A phenylalanine sits beside a leucine on a helix of the large ribosomal subunit protein uL23, forming a nonpolar patch within the site that this nanobody is modelled to cover. Every structure and outcome described here comes from prediction, and none from experiment.

The target sequence is: MTFHPTRVIIKPYVTEKTLLLIEKENKLTFIIRRDATKTQVKNAIERLFNVEVEQVNTYITKYGKKAIVKLKKGYSAEEVGMRLGIF

The starting nanobody is: QVQLQESGGGLVQPGGSLRLSCAASGFTSSDYVMSWVRQAPGEGREWVSSINHETGTIYYADSVKGRFTIARDNVKNTLYLLMDSLKSDDTAVYYCARVSFDDGLSISWGQGTQVTVSS

This is the structural model for those sequences.
Amino acid sequence: MTFHPTRVIIKPYVTEKTLLLIEKENKLTFIIRRDATKTQVKNAIERLFNVEVEQVNTYITKYGKKAIVKLKKGYSAEEVGMRLGIF
Amino acid sequence: QVQLQESGGGLVQPGGSLRLSCAASGFTSSDYVMSWVRQAPGEGREWVSSINHETGTIYYADSVKGRFTIARDNVKNTLYLLMDSLKSDDTAVYYCARVSFDDGLSISWGQGTQVTVSS
């Protein structure tokens, strides 16, 4: 394969705050590659989980790059979280 | 290389039971999630149940809670889905999937096994 969407996303980022984002705002948070773009993150999540993404916000900390991914209405971040084993 | 092979599907009457199996091989890590996902004709894939291999935590979709049971035999490296009180809505191809974090987030899929619930 020439492109591996999973290599954009490293793993879910799980804290009390990110769990609330899942429940209250339909948003998942991931640790991503430092050179990953918002478009790459959107495409990776949509392809991996067969969902539609509404919005991606990224931010860089000294310990890594993270993405907050909001799913479109009709798709459940809680369900994706269960598929990822977050809870 | 991850290999997942489902079996145990078939034709069953409403109210009946089936046990699906997924033989898993080709990996050595312990930090992964095993899932059952199904796809009815003309529909998207619908998540059914998951078990976190490392923690043992189990999750079910609301549509199957109380009717389906996910289980694992670590000696045989086999995942099971015990399906009871089957309904016509449960008719689908059932896939076994492995979510892992070894080299970034990845999902491996089996080929699927057909479950048909009809009178």

At the start, the binder's CDR3 lays I107 against that pair, target L48 and F49, and runs L105 along the target's backbone at I9 and I10. Binder F101 meets target K11 and P12, and binder D103 pairs with target R7. Outside CDR3, binder W47 and Y59 cover the target's C-terminal region, from E79 to F87. Each design is made from and compared with the best so far, called the template.

The first design makes the CDR3 edit I107T, and predicted affinity is far lower. Isoleucine rests against target L48 and F49, whereas the threonine variant cannot be placed reliably. Threonine keeps the branching but is shorter and carries a hydroxyl, probably a poor match for these oily side chains.

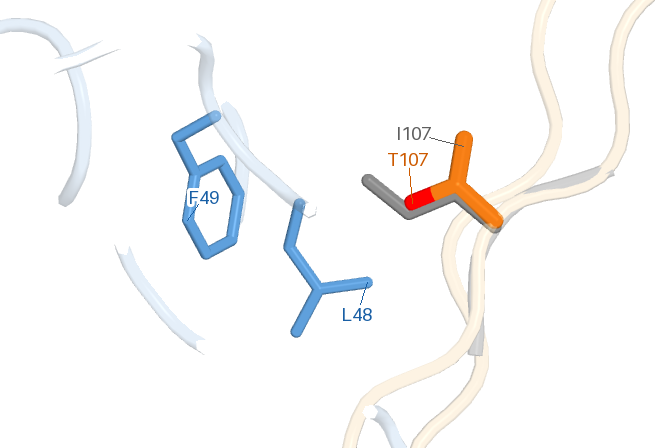
I107T is overlaid on the template's pose near target L48 and F49, with the old side chain gray, the new one orange and target residues blue. These views use one predicted model apiece and draw its polar contacts as dashes; only those that persist from model to model count as bonds in the text.

Y59L, in CDR2, gives a predicted loss. Tyrosine touches target M82 and F87 and hydrogen-bonds to the F87 backbone. Leucine still touches F87 but gives up both M82 and the bond. Binder S50 gains a hydrogen bond to the M82 backbone, apparently too little to compensate.

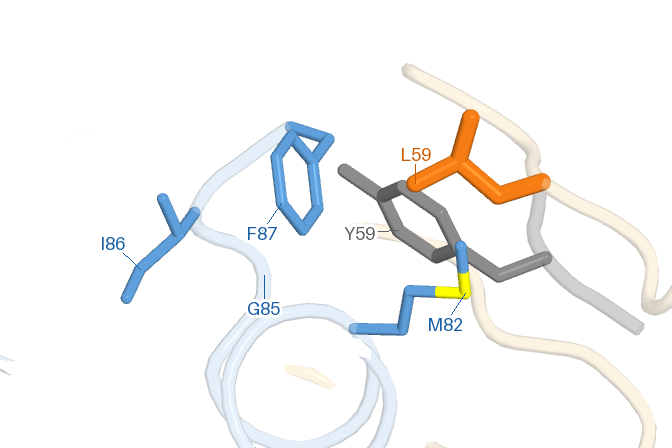
Y59L is shown with target M82, G85, I86 and F87.

With S50K, also in CDR2, predicted affinity falls sharply. Serine only grazes target M82 and R83, and with lysine no dependable complex emerges. A long, positive side chain may be both crowded here and repelled by R83.

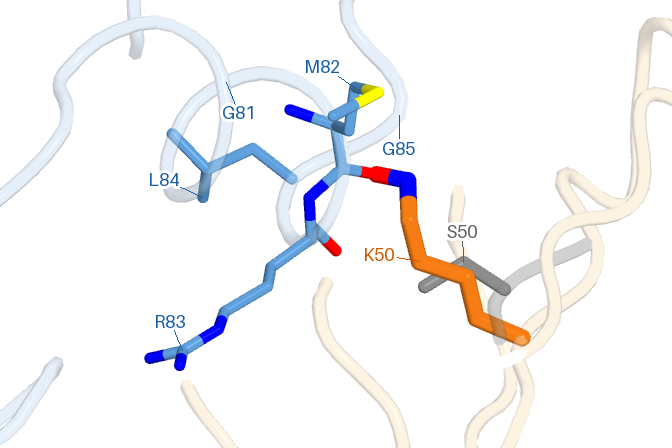
S50K appears beside the target stretch from G81 to G85.

The CDR3 edit F101L brings a large predicted loss. The ring lies against target K11 and P12, and without it the binder's position is uncertain. Leucine is also hydrophobic, so a flat aromatic face is probably what suits the proline and the lysine's carbon chain.

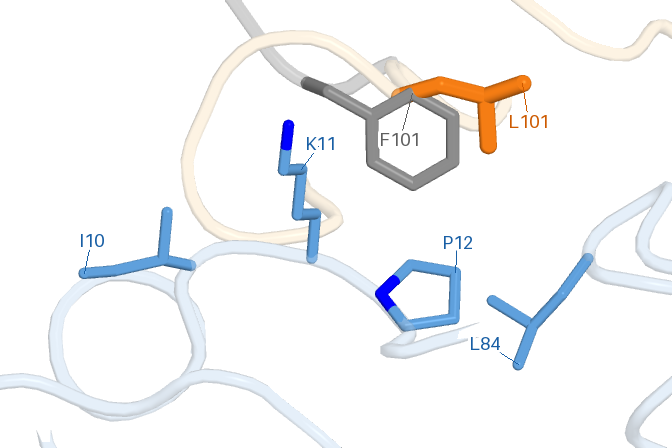
F101L is overlaid on the template's pose near target I10, K11, P12 and L84.

For V33W, in CDR1, predicted affinity is much lower. Valine brushes target R83, L84 and G85, while the tryptophan design has no trustworthy placement. The large indole may not fit so close to the target.

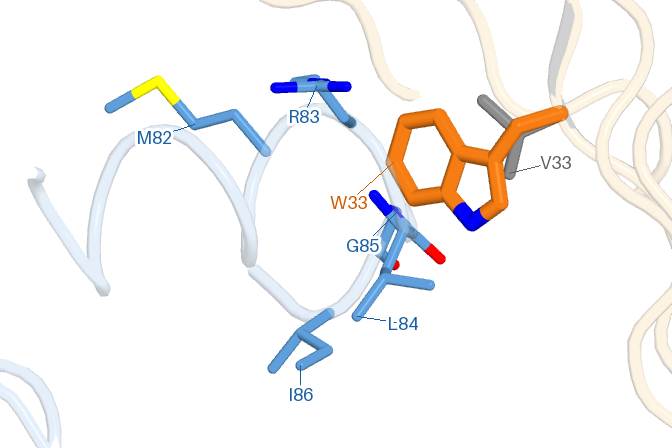
V33W is superimposed on the template's pose beside target M82 through I86.

Back in CDR3, I107A produces a steep predicted loss. The fit against target L48 and F49 gives way to an uncertain complex, plausibly because a methyl group cannot cover the patch that isoleucine spans.

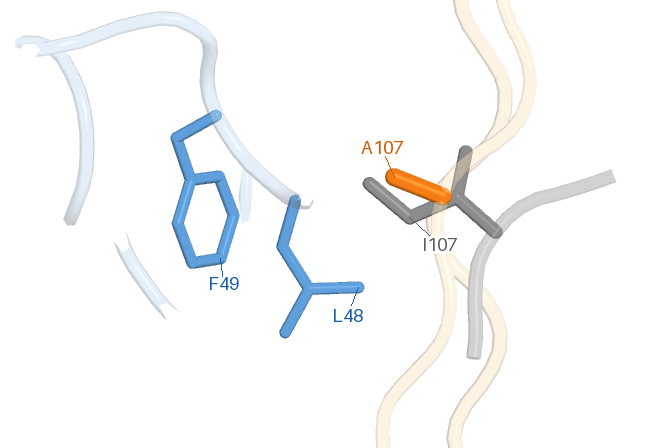
I107A is drawn with target L48 and F49.

The next design combines V33I in CDR1 with V99I in CDR3, and its predicted affinity is far lower. Both valines skim target R83 and L84, and the edited binder finds no convincing position. Even slight extra bulk may crowd this spot, though neither edit can be blamed alone.

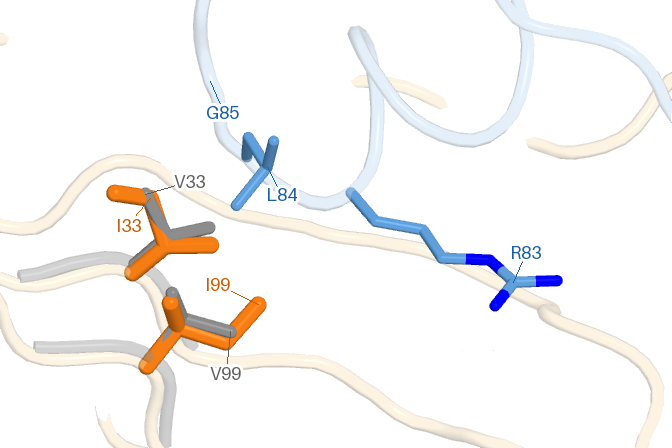
V33I and V99I appear with target R83, L84 and G85.

I107L lowers predicted affinity greatly. Leucine matches isoleucine in size and is similarly oily, yet the contact with target L48 and F49 yields to an unreliable model. This suggests that the position of the branch matters.

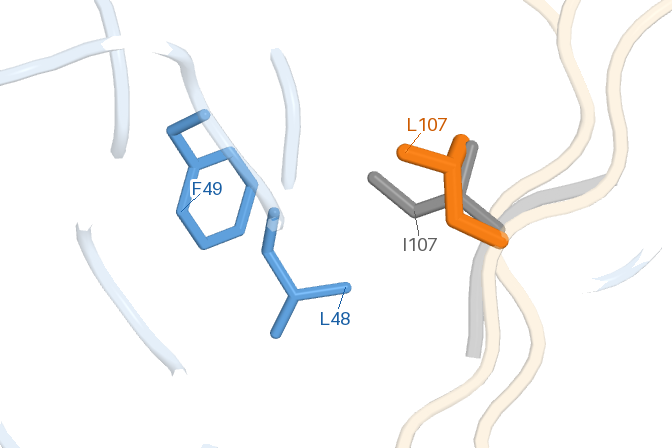
I107L is shown beside target L48 and F49.

S108D, in CDR3, gives a predicted gain and joins the template. Neither serine nor aspartate makes a lasting contact with the target in this comparison, so the contacts do not explain the result.

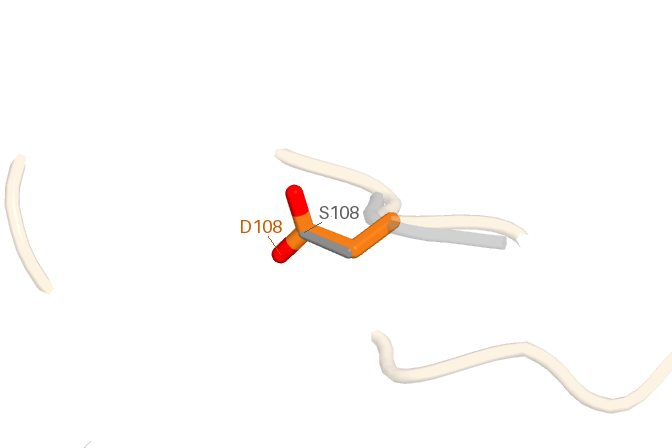
S108D is shown with no target residue close enough to draw.

In CDR1, V33A causes a large predicted loss. In this template valine leans on target R83, and the alanine variant cannot be positioned with confidence. Since tryptophan also fares badly, the space seems to suit a side chain of about valine's size.

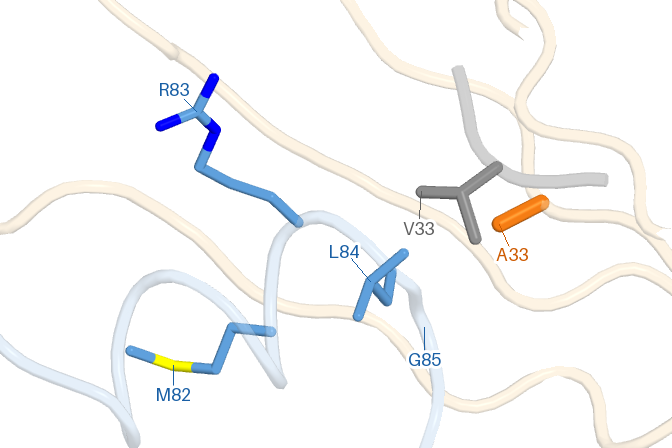
V33A appears with target M82, R83, L84 and G85.

Predicted affinity after the CDR3 edit S106I is much lower. Serine sits against target T6, whereas isoleucine leaves the binding arrangement unresolved. A bulky, branched residue here might disturb how its neighbors, binder L105 and I107, meet the target.

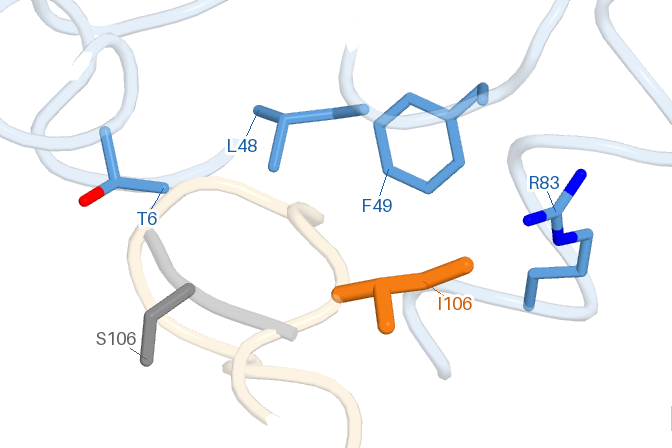
S106I is overlaid on the template's pose near target T6, L48, F49 and R83.

I107L, now made on the template carrying D108, again gives a large predicted loss. This time the complex can be read: leucine keeps target L48 but loses F49. Isoleucine's shape appears to be what lets it reach both.

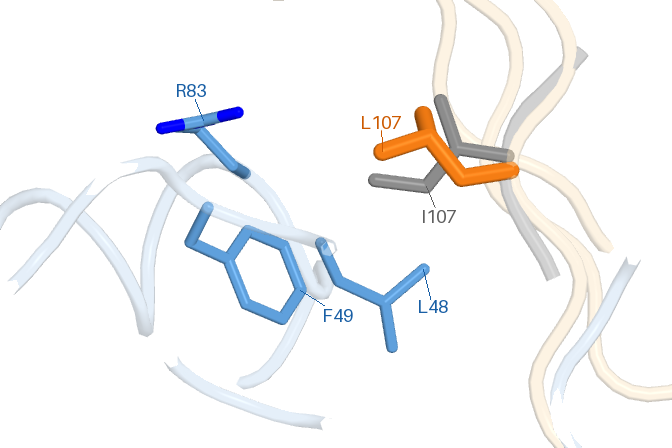
I107L is drawn with target L48, F49 and R83.

With D103P, in CDR3, predicted affinity is lower. Aspartate forms a salt bridge with target R7, while proline has no persistent target partner. The missing charge pair is a likely cause, though proline may also constrain the loop.

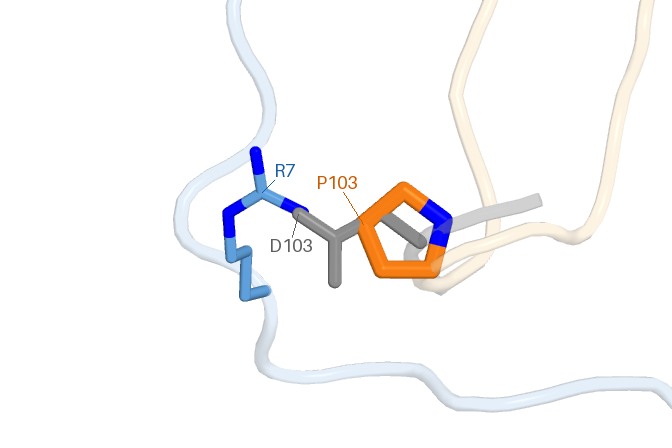
D103P is shown with target R7.

The CDR1 edit S29F raises predicted affinity and is carried forward. Neither side chain touches the target consistently. Elsewhere, binder N52 gains a hydrogen bond to the backbone of target G85, binder D108 meets target T2, and binder W47 loses target M82. The benefit may therefore be indirect, through a shift in how the binder sits.

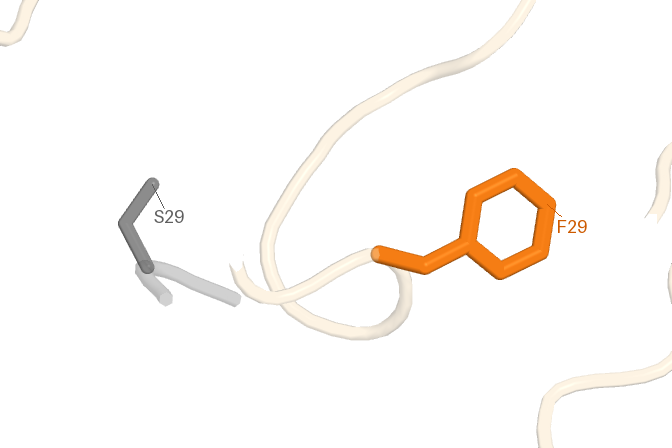
S29F is shown with the old binder laid onto the new pose and no target residue near enough to draw.

Pairing Y59N in CDR2 with L105K in CDR3 leads to a large predicted loss. In the template, tyrosine contacts target M82 and F87, and leucine nestles among target I9, L48, F49 and L84. The edited binder has no reliable placement. A charge in that hydrophobic pocket would probably be costly, but so might losing the ring, and this design cannot separate the two.

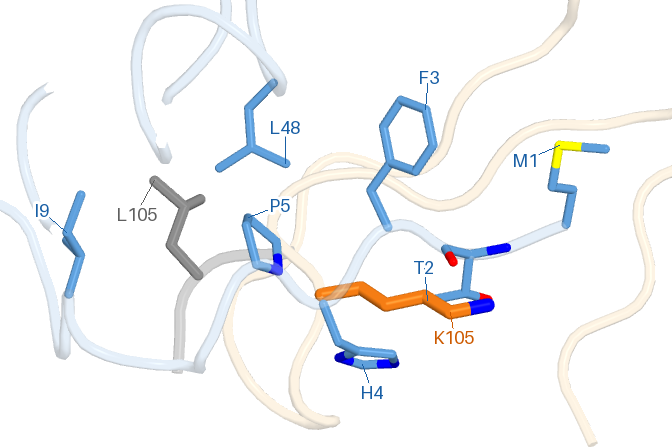
L105K is overlaid on the template's pose near target M1 through P5, I9 and L48.

For L105I, predicted affinity is far lower. Isoleucine keeps the backbone hydrogen bond to target I9 and adds one to I10, but trades target F49 and L84 for K11, P12 and F30. Binder I107 also loses F49 and binder D103 stops resting against target R7, although binder W47 regains target M82. Branching nearer the backbone seems to pull the loop away from F49, a cost the new contacts do not repay.

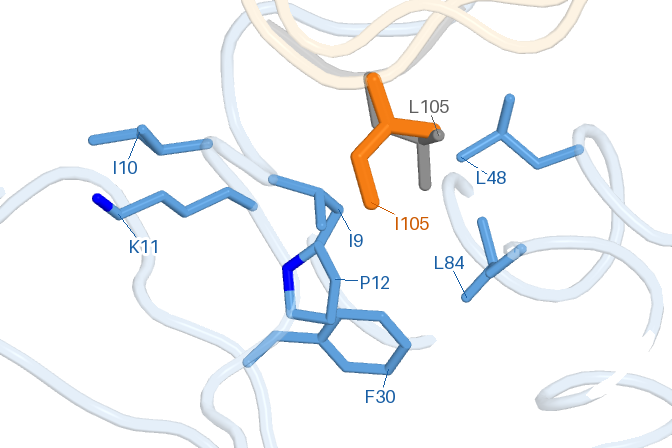
L105I appears among target I9 through P12, F30, L48 and L84.

A design with both F101Y and G104Y in CDR3 has higher predicted affinity and becomes the template. Y101 keeps a ring against target K11 and P12 and exchanges a nonpolar contact with target L84 for a hydrogen bond to its backbone. Where glycine scarcely reaches target I9 and I10, Y104 lies against R7, I10 and R33. Binder N52 loses its bond to target G85, and binder D103 its close packing with R7. The new bond and the added ring are both plausible contributors, but neither edit is tested alone.

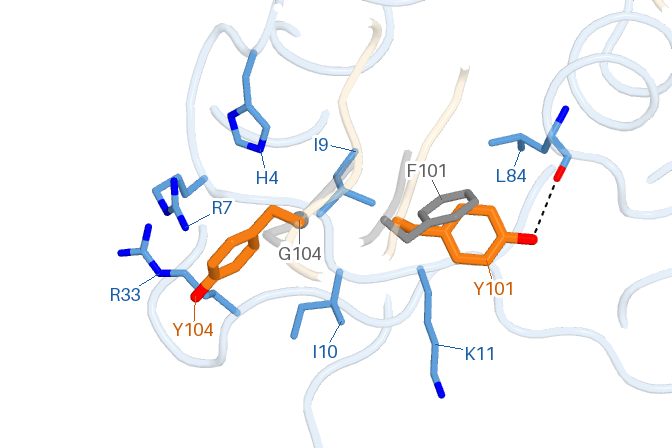
F101Y and G104Y are shown with target H4, R7, I9, I10, K11, R33 and L84.

I107D results in a heavy predicted loss. Isoleucine here covers target L48 and F49 and shares a backbone hydrogen bond with target F3, while the aspartate design settles into no clear position. Burying a carboxylate against nonpolar side chains is probably too costly.

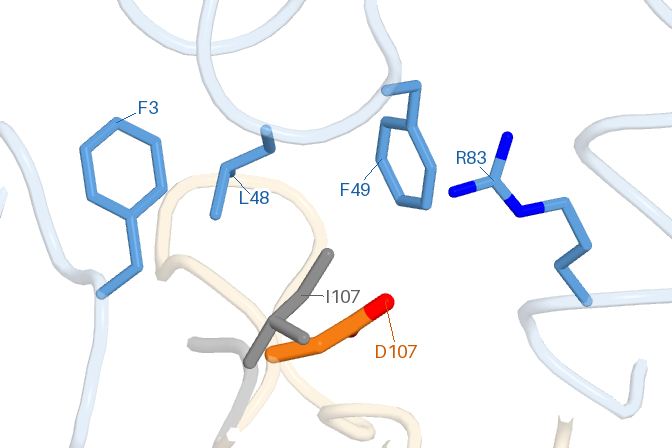
I107D is superimposed on the template's pose near target F3, L48, F49 and R83.

Y101W leaves predicted affinity essentially unchanged, so the template keeps tyrosine. Tryptophan holds target K11 and P12 and touches L84 in place of hydrogen-bonding to it. Binder L105 gains target F30, while binder W109 loses target F3. The position seems to accept different aromatic rings.

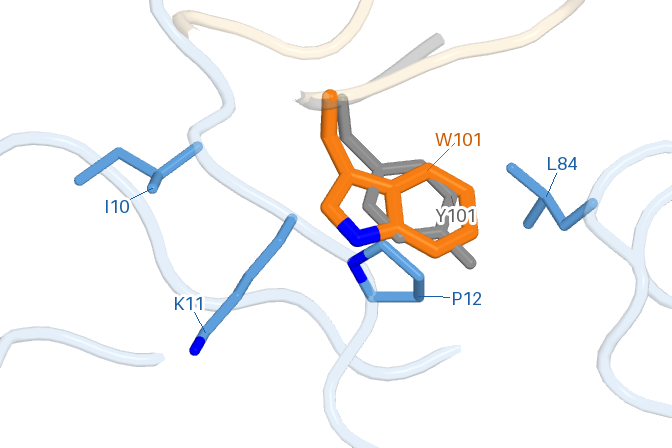
Y101W is drawn with target I10, K11, P12 and L84.

The best design overall carries S29F, F101Y, G104Y and S108D. Its predicted affinity is far higher than that of the start, and its interface is modelled with confidence.

Its sequence is: QVQLQESGGGLVQPGGSLRLSCAASGFTFSDYVMSWVRQAPGEGREWVSSINHETGTIYYADSVKGRFTIARDNVKNTLYLLMDSLKSDDTAVYYCARVSYDDYLSIDWGQGTQVTVSS

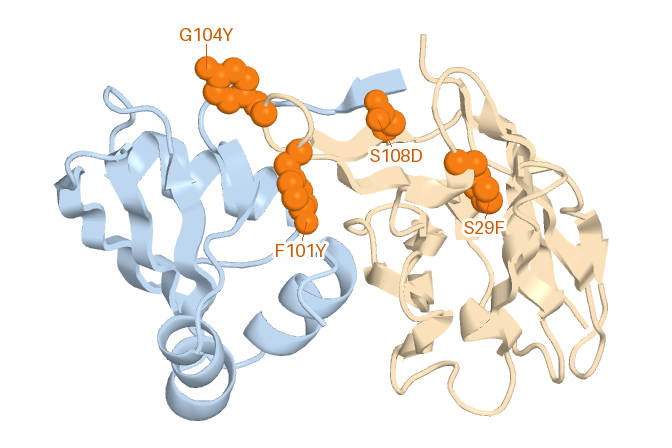
The whole final complex shows the target in pale blue and the binder in pale orange, with side chains that differ from the start as orange spheres.

The predictions favor a binder whose CDR3 closely fits the hydrophobic surface around target L48 and F49. That means leucine at binder position 105 and isoleucine at 107, since even exchanging one isomer for the other brings a large predicted loss. Backbone hydrogen bonds accompany this core, joining binder L105, I107 and W109 to target I9, F3 and M1, respectively.

Around the core, the favored binder has an aromatic ring at 101 against target K11 and P12, aspartate at 103 for the salt bridge with target R7, and tyrosine at 59 against target M82. Binder Y104 adds contact with target R7, I10 and R33, though its predicted benefit is seen only together with Y101. Framework W47 rests on target E79 and R83 but is never varied. Binder F29 and D108 are favored for less clear reasons, although D108 hydrogen-bonds to target T2 in the final model.

The predictions argue against smaller, polar or charged residues at binder position 107, leucine at 59 or 101, and proline at 103. They also favor keeping binder V33 at its present size and avoiding bulky replacements for S50 and S106, where there seems to be little room to spare.